Designing a minibinder against a Clostridium CarD family regulator

An exposed β-strand poses a double chemical problem. Its backbone needs hydrogen-bond partners in the right register, while the mixture of oily and polar side chains around it needs a complementary surface. The target here, a CarD family transcriptional regulator from Clostridium, presented such a site to a 93-residue minibinder.

Target sequence: MFLIGDKVVYPMQGIGTVERIENKIFSGNTKEYIIVKIMSNNLEIMIPSDKASNSNLRKVCDNSTLDHILLTLENKSSEFELASSKERYQANAKKIRSGLLKDSAEVVYDLILMNKKKSLSSSEKQLFNTAYKFLVEEVSVIKNISEVEATNFLNLNLN

Starting binder: MSRRIERRIRFELYRDGDEWRELELTFTKDLDTGKVTAEVIIPTKGSPLIVKGPVSDSRKVLEEIKRAGEKGDDAFDLFLEVIDILSKYSVRQ

In silico complex, binder last:
Amino acid sequence: MFLIGDKVVYPMQGIGTVERIENKIFSGNTKEYIIVKIMSNNLEIMIPSDKASNSNLRKVCDNSTLDHILLTLENKSSEFELASSKERYQANAKKIRSGLLKDSAEVVYDLILMNKKKSLSSSEKQLFNTAYKFLVEEVSVIKNISEVEATNFLNLNLN
Amino acid sequence: MSRRIERRIRFELYRDGDEWRELELTFTKDLDTGKVTAEVIIPTKGSPLIVKGPVSDSRKVLEEIKRAGEKGDDAFDLFLEVIDILSKYSVRQ
């Protein structure tokens, strides 16, 4: 499923690369591991290959998936007008932790809409910055463009 | 020739269901560069989960990992928290 060189996403850490696939021995048992190096820092995350499919590790999305996500944001009705600010914050924080591109895009879009009505709180600004950073990083990889260019793309498509 | 000092610390720190499991934290110091790498091995029912990386403050990493283990989270929840701790103290190269 995962190959060396694959660009992947790990929740809350952003973009990583499958650096190595190697066997490790624990208590006499040999097991294949996927080693992912996180782009934003120097962490290596090592997960048994049979747990990778059941973990939150995923490949970077393709362009068609990104296009579909952006299209569905424009057609989505907002349920946040019915929820309390605490419930909205908790829902957004949960979405960001999922590591899914769709969820990060939804958080960014919803907070842009909310900010048009009322200035975001400091905690909401932090959620926005976190979700926006993950979105920019993945778009940069999907389109093979700089983060500056990915930011410009997102500004045009979400504002 | 590369010269390294290892300090291995084992914690009886967390519950995976009804079973206590022992988290293993290893600090490796490169004597030529002074850089410290932390490696955390979290046992599971099957194969362990591992995160490794350079850290700026081994004392604080140790303190926070010990506290995270004592919460009694399941192995994947603990893994996510340990990754966050190592990321917080990560050293860029």

All structures and binding effects described here were computed, and none was tested by experiment.

In the starting model, the binder's fourth strand paired with the target's backbone at Glu44 and Met46 and ran past target Phe26 and Tyr33. The binder's second helix covered target Tyr10, Leu43, Ile45 and Ile47. Each round mutated the current lead, initially this design, and was compared with it.

Round 1. P48V/G53R, both in the binder's fourth strand, sent computed binding sharply down. Binder Pro48 had rested against target Phe26 and made a backbone hydrogen bond to Tyr33, while binder Gly53 had only grazed target Asn42 and Leu43. The variant could not be placed reliably on the target, so its contacts offered no explanation. Arginine may have crowded a spot that suited glycine, but the two mutations were not separated.

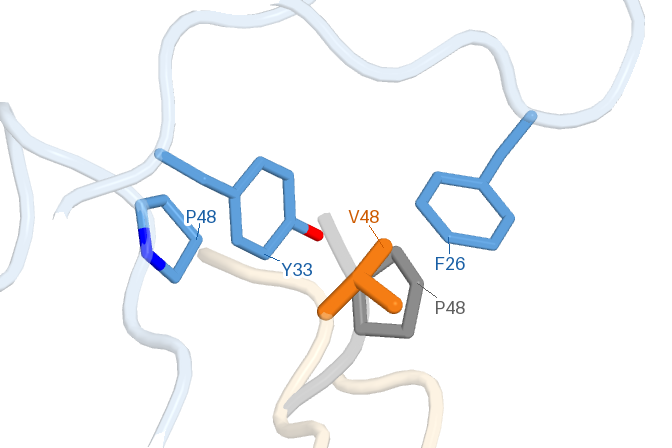
P48V laid onto the earlier pose near target Phe26, Tyr33 and Pro48, with the old side chain gray, the new one orange and target residues blue. The close-ups each come from a single predicted structure, whose polar contacts are dashed; the description keeps to bonds found in a majority of the models.

Round 2. V51I/F76N left predicted affinity essentially unchanged. Binder position 51, in the fourth strand, stayed at the margin of target Glu44. In the second helix, Phe76 had brushed target Lys51, and asparagine found no lasting partner. Neither original side chain had much contact to lose, and the starting design remained the lead.

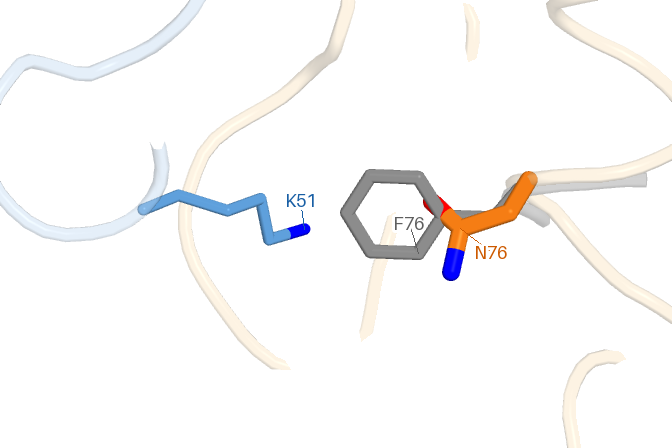
F76N beside target Lys51.

Round 3. With P48I/Q93N, predicted affinity fell. Binder Ile48 kept the backbone hydrogen bond to target Tyr33 but lost contact with Phe26, and binder Ile50 came away from target Lys24 and Phe26. At the binder's tail, Asn93 hydrogen-bonded to target Asn42, which glutamine had simply leaned against. A looser fit around Phe26 may have outweighed that bond.

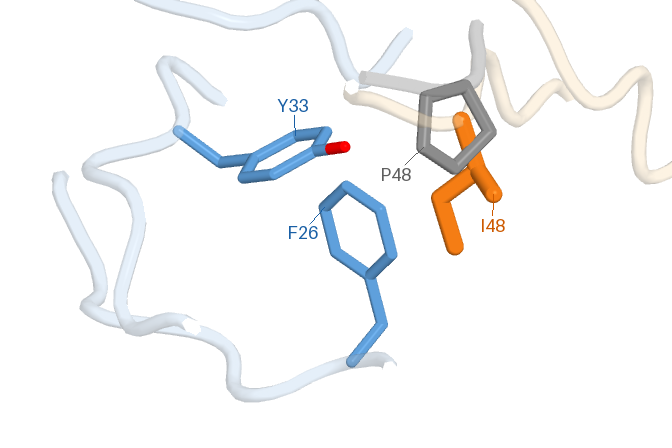
P48I with target Phe26 and Tyr33.

Round 4. P48A/S87A had a positive predicted effect and became the current lead. Binder Ala48 preserved both the Phe26 contact and the backbone bond to Tyr33 on the target. In the second helix, Ala87 gave up serine's hydrogen bond to target Asn41, while binder Leu80 gained contact with target Pro11. The contacts did not clearly explain the gain. Alanine generally suits a strand better than proline and a helix better than serine, so either mutation could have helped.

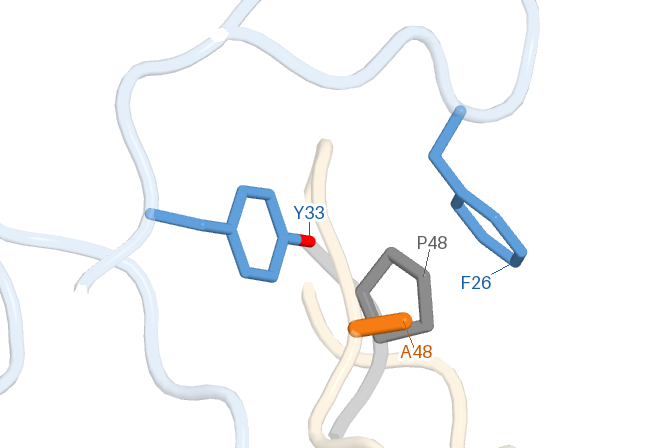
P48A with target Phe26 and Tyr33.

Round 5. Computed binding held steady after K52A/Q93H. Binder Ala52 lost lysine's contact with target Met46 but kept the backbone pairing with Glu44, and binder Val51 settled against target Leu43 and Ile45. His93 lost an already faint contact with target Asn42. This suggested that position 52 contributed mainly through its backbone. The lead was retained.

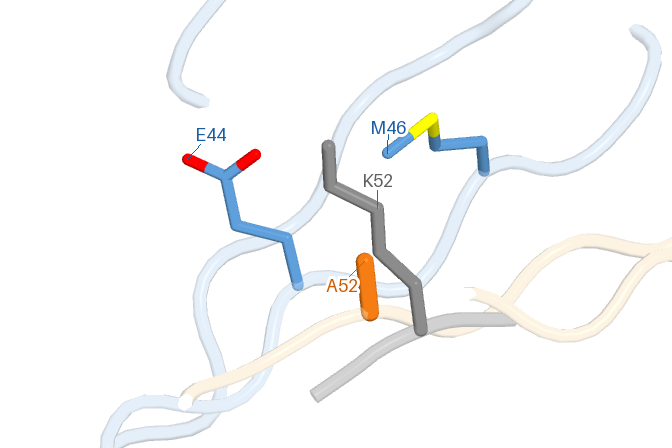
K52A alongside target Glu44 and Met46.

Round 6. For A48E/I83G, the predicted effect was strongly negative. Binder Glu48 retained alanine's contacts. In the second helix, Ile83 had nestled among target Tyr10, Gln13 and Ile45, whereas glycine only skimmed Gln13 and Leu43. Glycine removes hydrophobic bulk and tends to destabilize helices, making it the likelier cause, although a cost from the new charge could not be excluded.

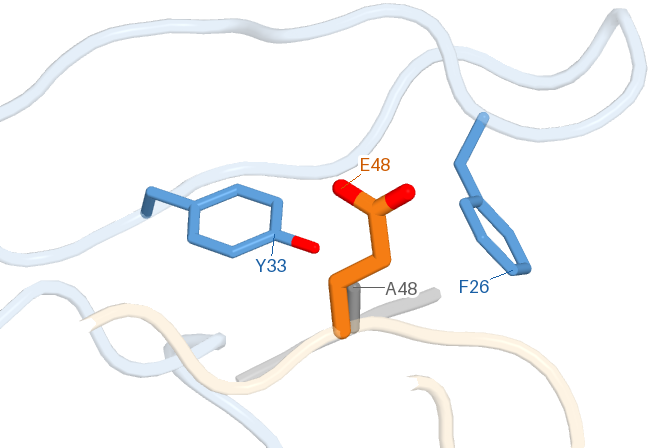
A48E next to target Phe26 and Tyr33.

Round 7. E24D/P43Y lowered predicted affinity. Binder position 24, in the second strand, made no persistent target contact with either acid. In the third strand, tyrosine met target Phe26, as proline had. Elsewhere, binder Leu80 left target Pro11 and binder Asp84 lost its salt bridge to target Arg97, so the harm may have come from an indirect shift in the interface.

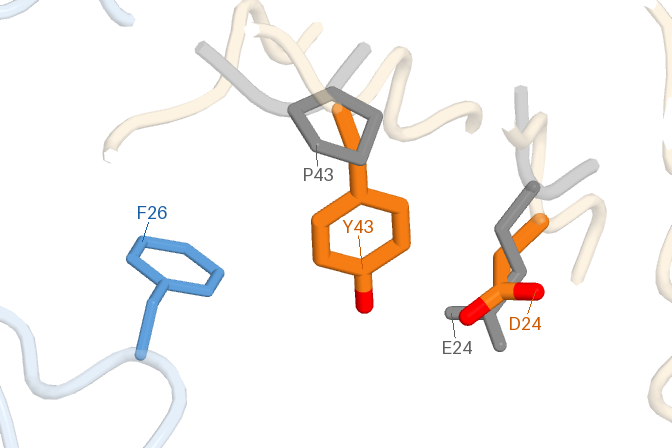
P43Y and E24D, with target Phe26.

Round 8. Computed binding went far down with G46R/A48V. Binder Gly46, in the loop before the fourth strand, had lain lightly against target Phe26, Asn29 and Lys31, and arginine kept only a faint contact with Lys31. Binder Val48 retained alanine's contacts, but the Asp84 salt bridge to target Arg97 was lost. Arginine might have strained the turn or repelled the lysine. However, valine at 48 had also featured in the large drop of round 1, so it remained a suspect.

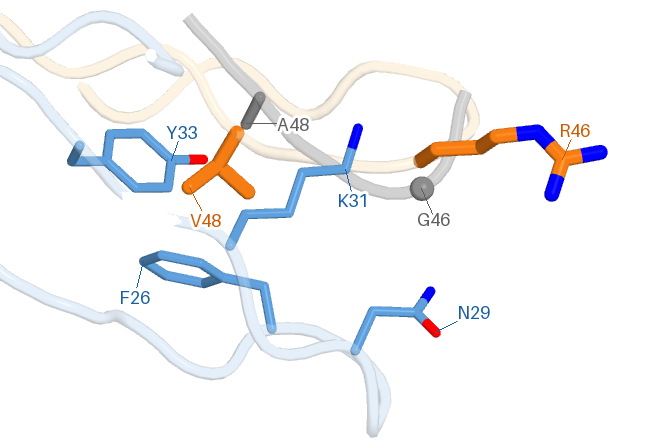
A48V and G46R near target Phe26, Asn29, Lys31 and Tyr33.

Round 9. The predicted effect of F79E/V91E was neutral. In the binder's second helix, Phe79 had covered target Ile45 and Ile47, while glutamate instead formed a salt bridge with target Lys51. Binder Glu91, in the tail, kept valine's backbone bond to target Asn42, and binder Asp77 gained a salt bridge to target Arg97. The new charge pairs plausibly offset the lost hydrophobic contact. The round 4 design stayed in the lead.

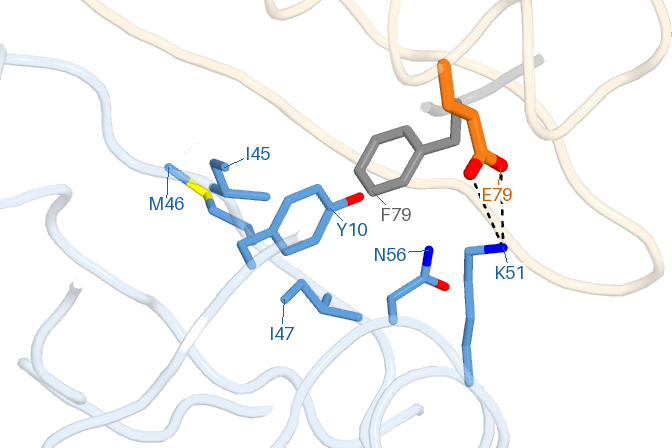
F79E among target Tyr10, Ile45, Met46, Ile47, Lys51 and Asn56.

Round 10. Predicted affinity fell steeply on introducing G53D/I83T, and modeling gave no dependable arrangement of the complex. Aspartate added bulk and charge to the binder strand near target Asn42 and Leu43, and threonine put a smaller, polar group where Ile83 had met target Tyr10, Gln13 and Ile45. Both positions had figured in earlier large losses, so either could have been responsible.

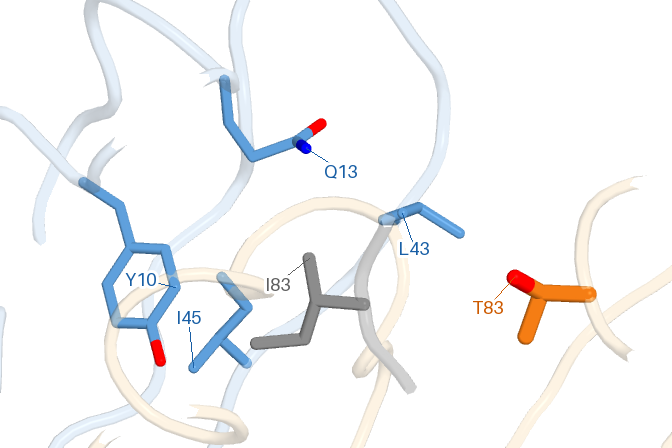
I83T laid onto the earlier pose, with target Tyr10, Gln13, Leu43 and Ile45.

Round 11. V51A/L80N made no real difference to computed binding and was not kept. Binder position 51 remained peripheral. In the second helix, Leu80 had lain against target Tyr10 and Pro11, and asparagine replaced this with a hydrogen bond to Tyr10. The position thus appeared to accept a polar group. The binder's salt bridge to target Arg97 also disappeared, without an evident net penalty.

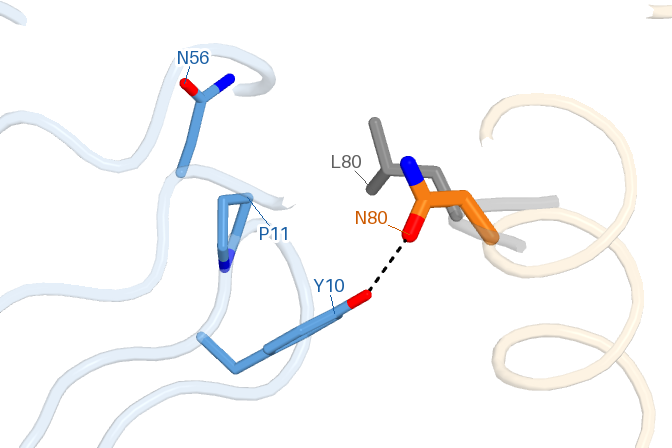
L80N near target Tyr10, Pro11 and Asn56.

Round 12. With F79L/L80D, predicted affinity rose, and this variant became the current lead. Binder Leu79 kept contact with target Ile47 but released Ile45. Binder Asp80 traded leucine's nonpolar contacts for hydrogen bonds to target Tyr10 and Asn56, whose hydroxyl and amide groups can both donate to a carboxylate. That pairing may have driven the gain, despite lost contacts with target Asn42, but neither mutation was tested alone.

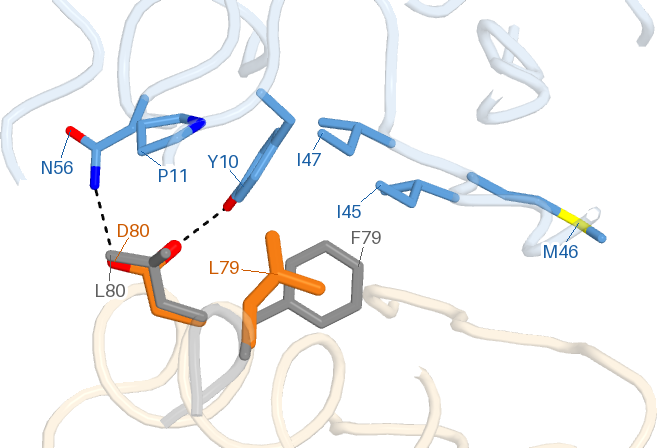
F79L and L80D with target Tyr10, Pro11, Ile45, Met46, Ile47 and Asn56.

Round 13. S47F/I50V, both in the binder's fourth strand, left computed binding level. Serine had contacted target Lys31, and phenylalanine also reached target Pro48 and Lys51. Binder Val50 lost isoleucine's contact with target Lys24 but kept Phe26, Met46 and the backbone pairing. The changes may have canceled out, or both may have been minor. The lead stood.

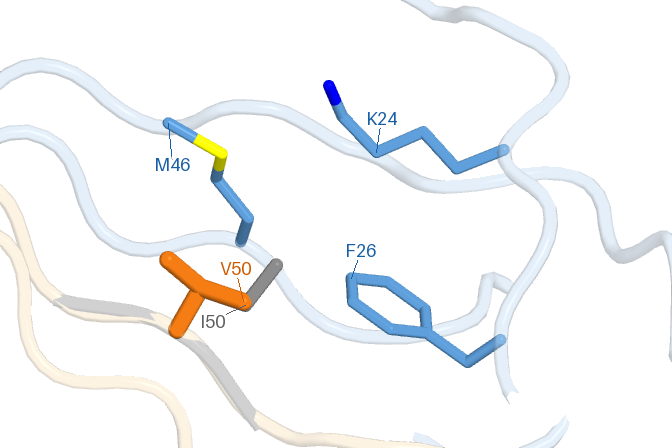
I50V against target Lys24, Phe26 and Met46.

Round 14. Predicted affinity hardly moved with W20E/S47F. Binder position 20, in the second strand, stayed clear of the target before and after. Binder Phe47 again extended to target Pro48 and Lys51, while binder Gly46 lost a backbone bond to target Asn29. The aromatic ring had now added contact in two variants without a net predicted benefit, and it was not carried forward.

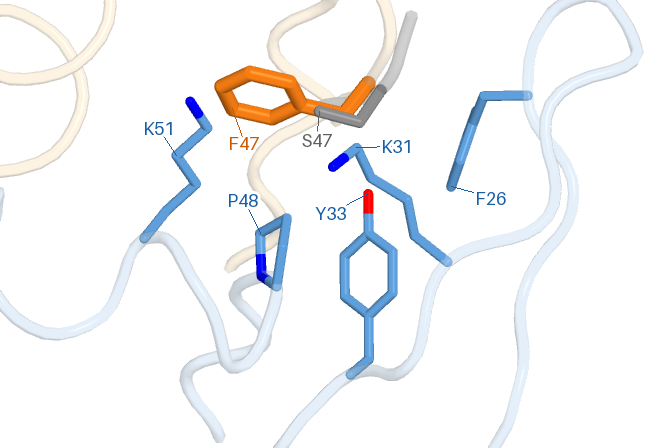
S47F among target Phe26, Lys31, Tyr33, Pro48 and Lys51.

Round 15. I41S/F76H had a negative predicted effect. In the binder's third strand, Ile41 had rested on target Phe26, which serine no longer reached, and binder Ile50 lost that ring too. Binder His76 kept target Asn54 but dropped phenylalanine's contact with Ser55, and binder Leu79 left target Ile47. Since position 76 had tolerated asparagine in an earlier lead, uncovering Phe26 seemed the likelier cause.

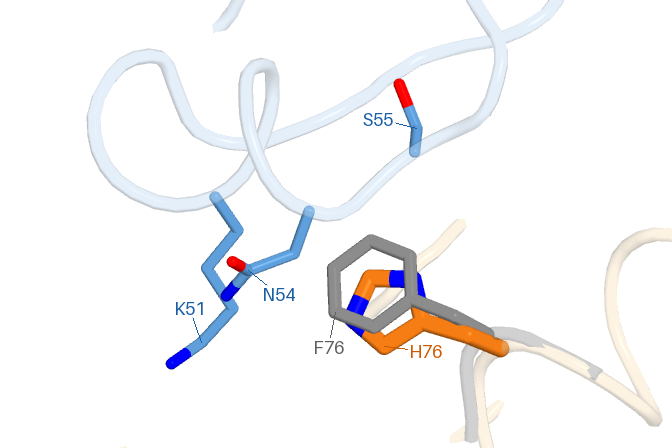
F76H near target Lys51, Asn54 and Ser55.

Round 16. Computed binding went down with P54A/L79K. Binder Ala54, in the fourth strand, lost proline's light contact with target Asn41 and Asn42. Binder Lys79 abandoned target Ile47 and only grazed Tyr10, while binder Phe76 left target Asn54 and Ser55. Glutamate at 79 had compensated by pairing with target Lys51, which another lysine could not do. That difference may explain the drop, though losing the proline could also have mattered.

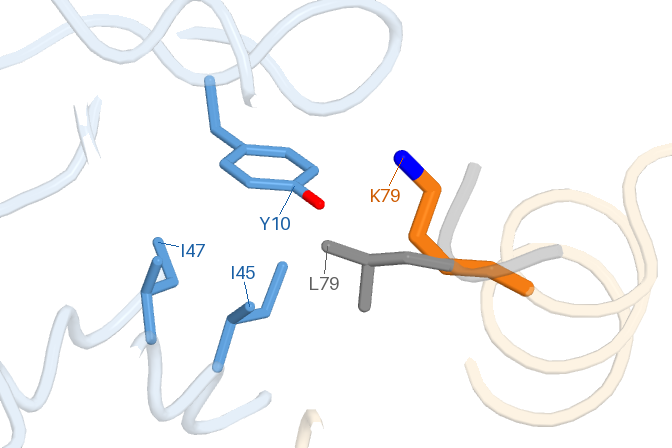
L79K with target Tyr10, Ile45 and Ile47.

The best design overall was that of round 12, carrying P48A/F79L/L80D/S87A. Its predicted affinity was far above that of the start, and its interface was modeled with confidence.

Final binder: MSRRIERRIRFELYRDGDEWRELELTFTKDLDTGKVTAEVIIPTKGSALIVKGPVSDSRKVLEEIKRAGEKGDDAFDLLDEVIDILAKYSVRQ

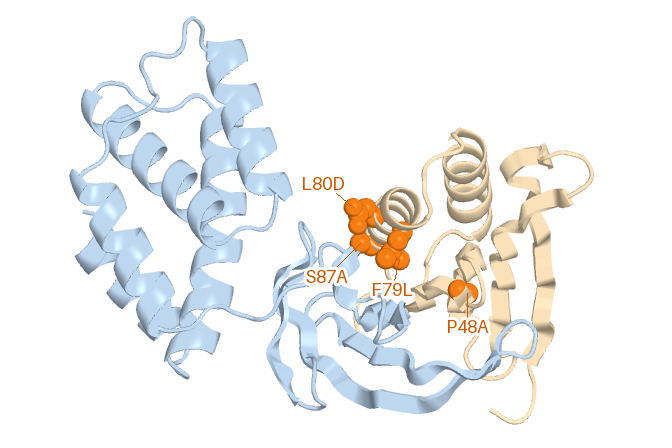
The final complex, with the target pale blue, the binder pale orange and the side chains that differ from the start as orange spheres.

For this target, the predictions favor a binder strand whose positions 50 and 52 pair with the backbone of target Met46 and Glu44. They also favor nonpolar cover for target Phe26, supplied by binder Ile41, Ala48 and Ile50. On the binder helix, they favor isoleucine at 83 against target Tyr10 and Ile45, with leucines at 79 and 86 against target Ile47 and Leu43. Acidic side chains suited the neighboring polar groups, with binder Asp80 meeting target Tyr10 and Asn56, and binder Asp84 meeting target Gln13 and Arg97.

Because the mutations came in pairs, the cautions are inferences. The predictions argue against shrinking binder Ile41 or Ile83, replacing Gly46 or Gly53 with charged residues, placing branched or acidic side chains at 48, or putting lysine at 79.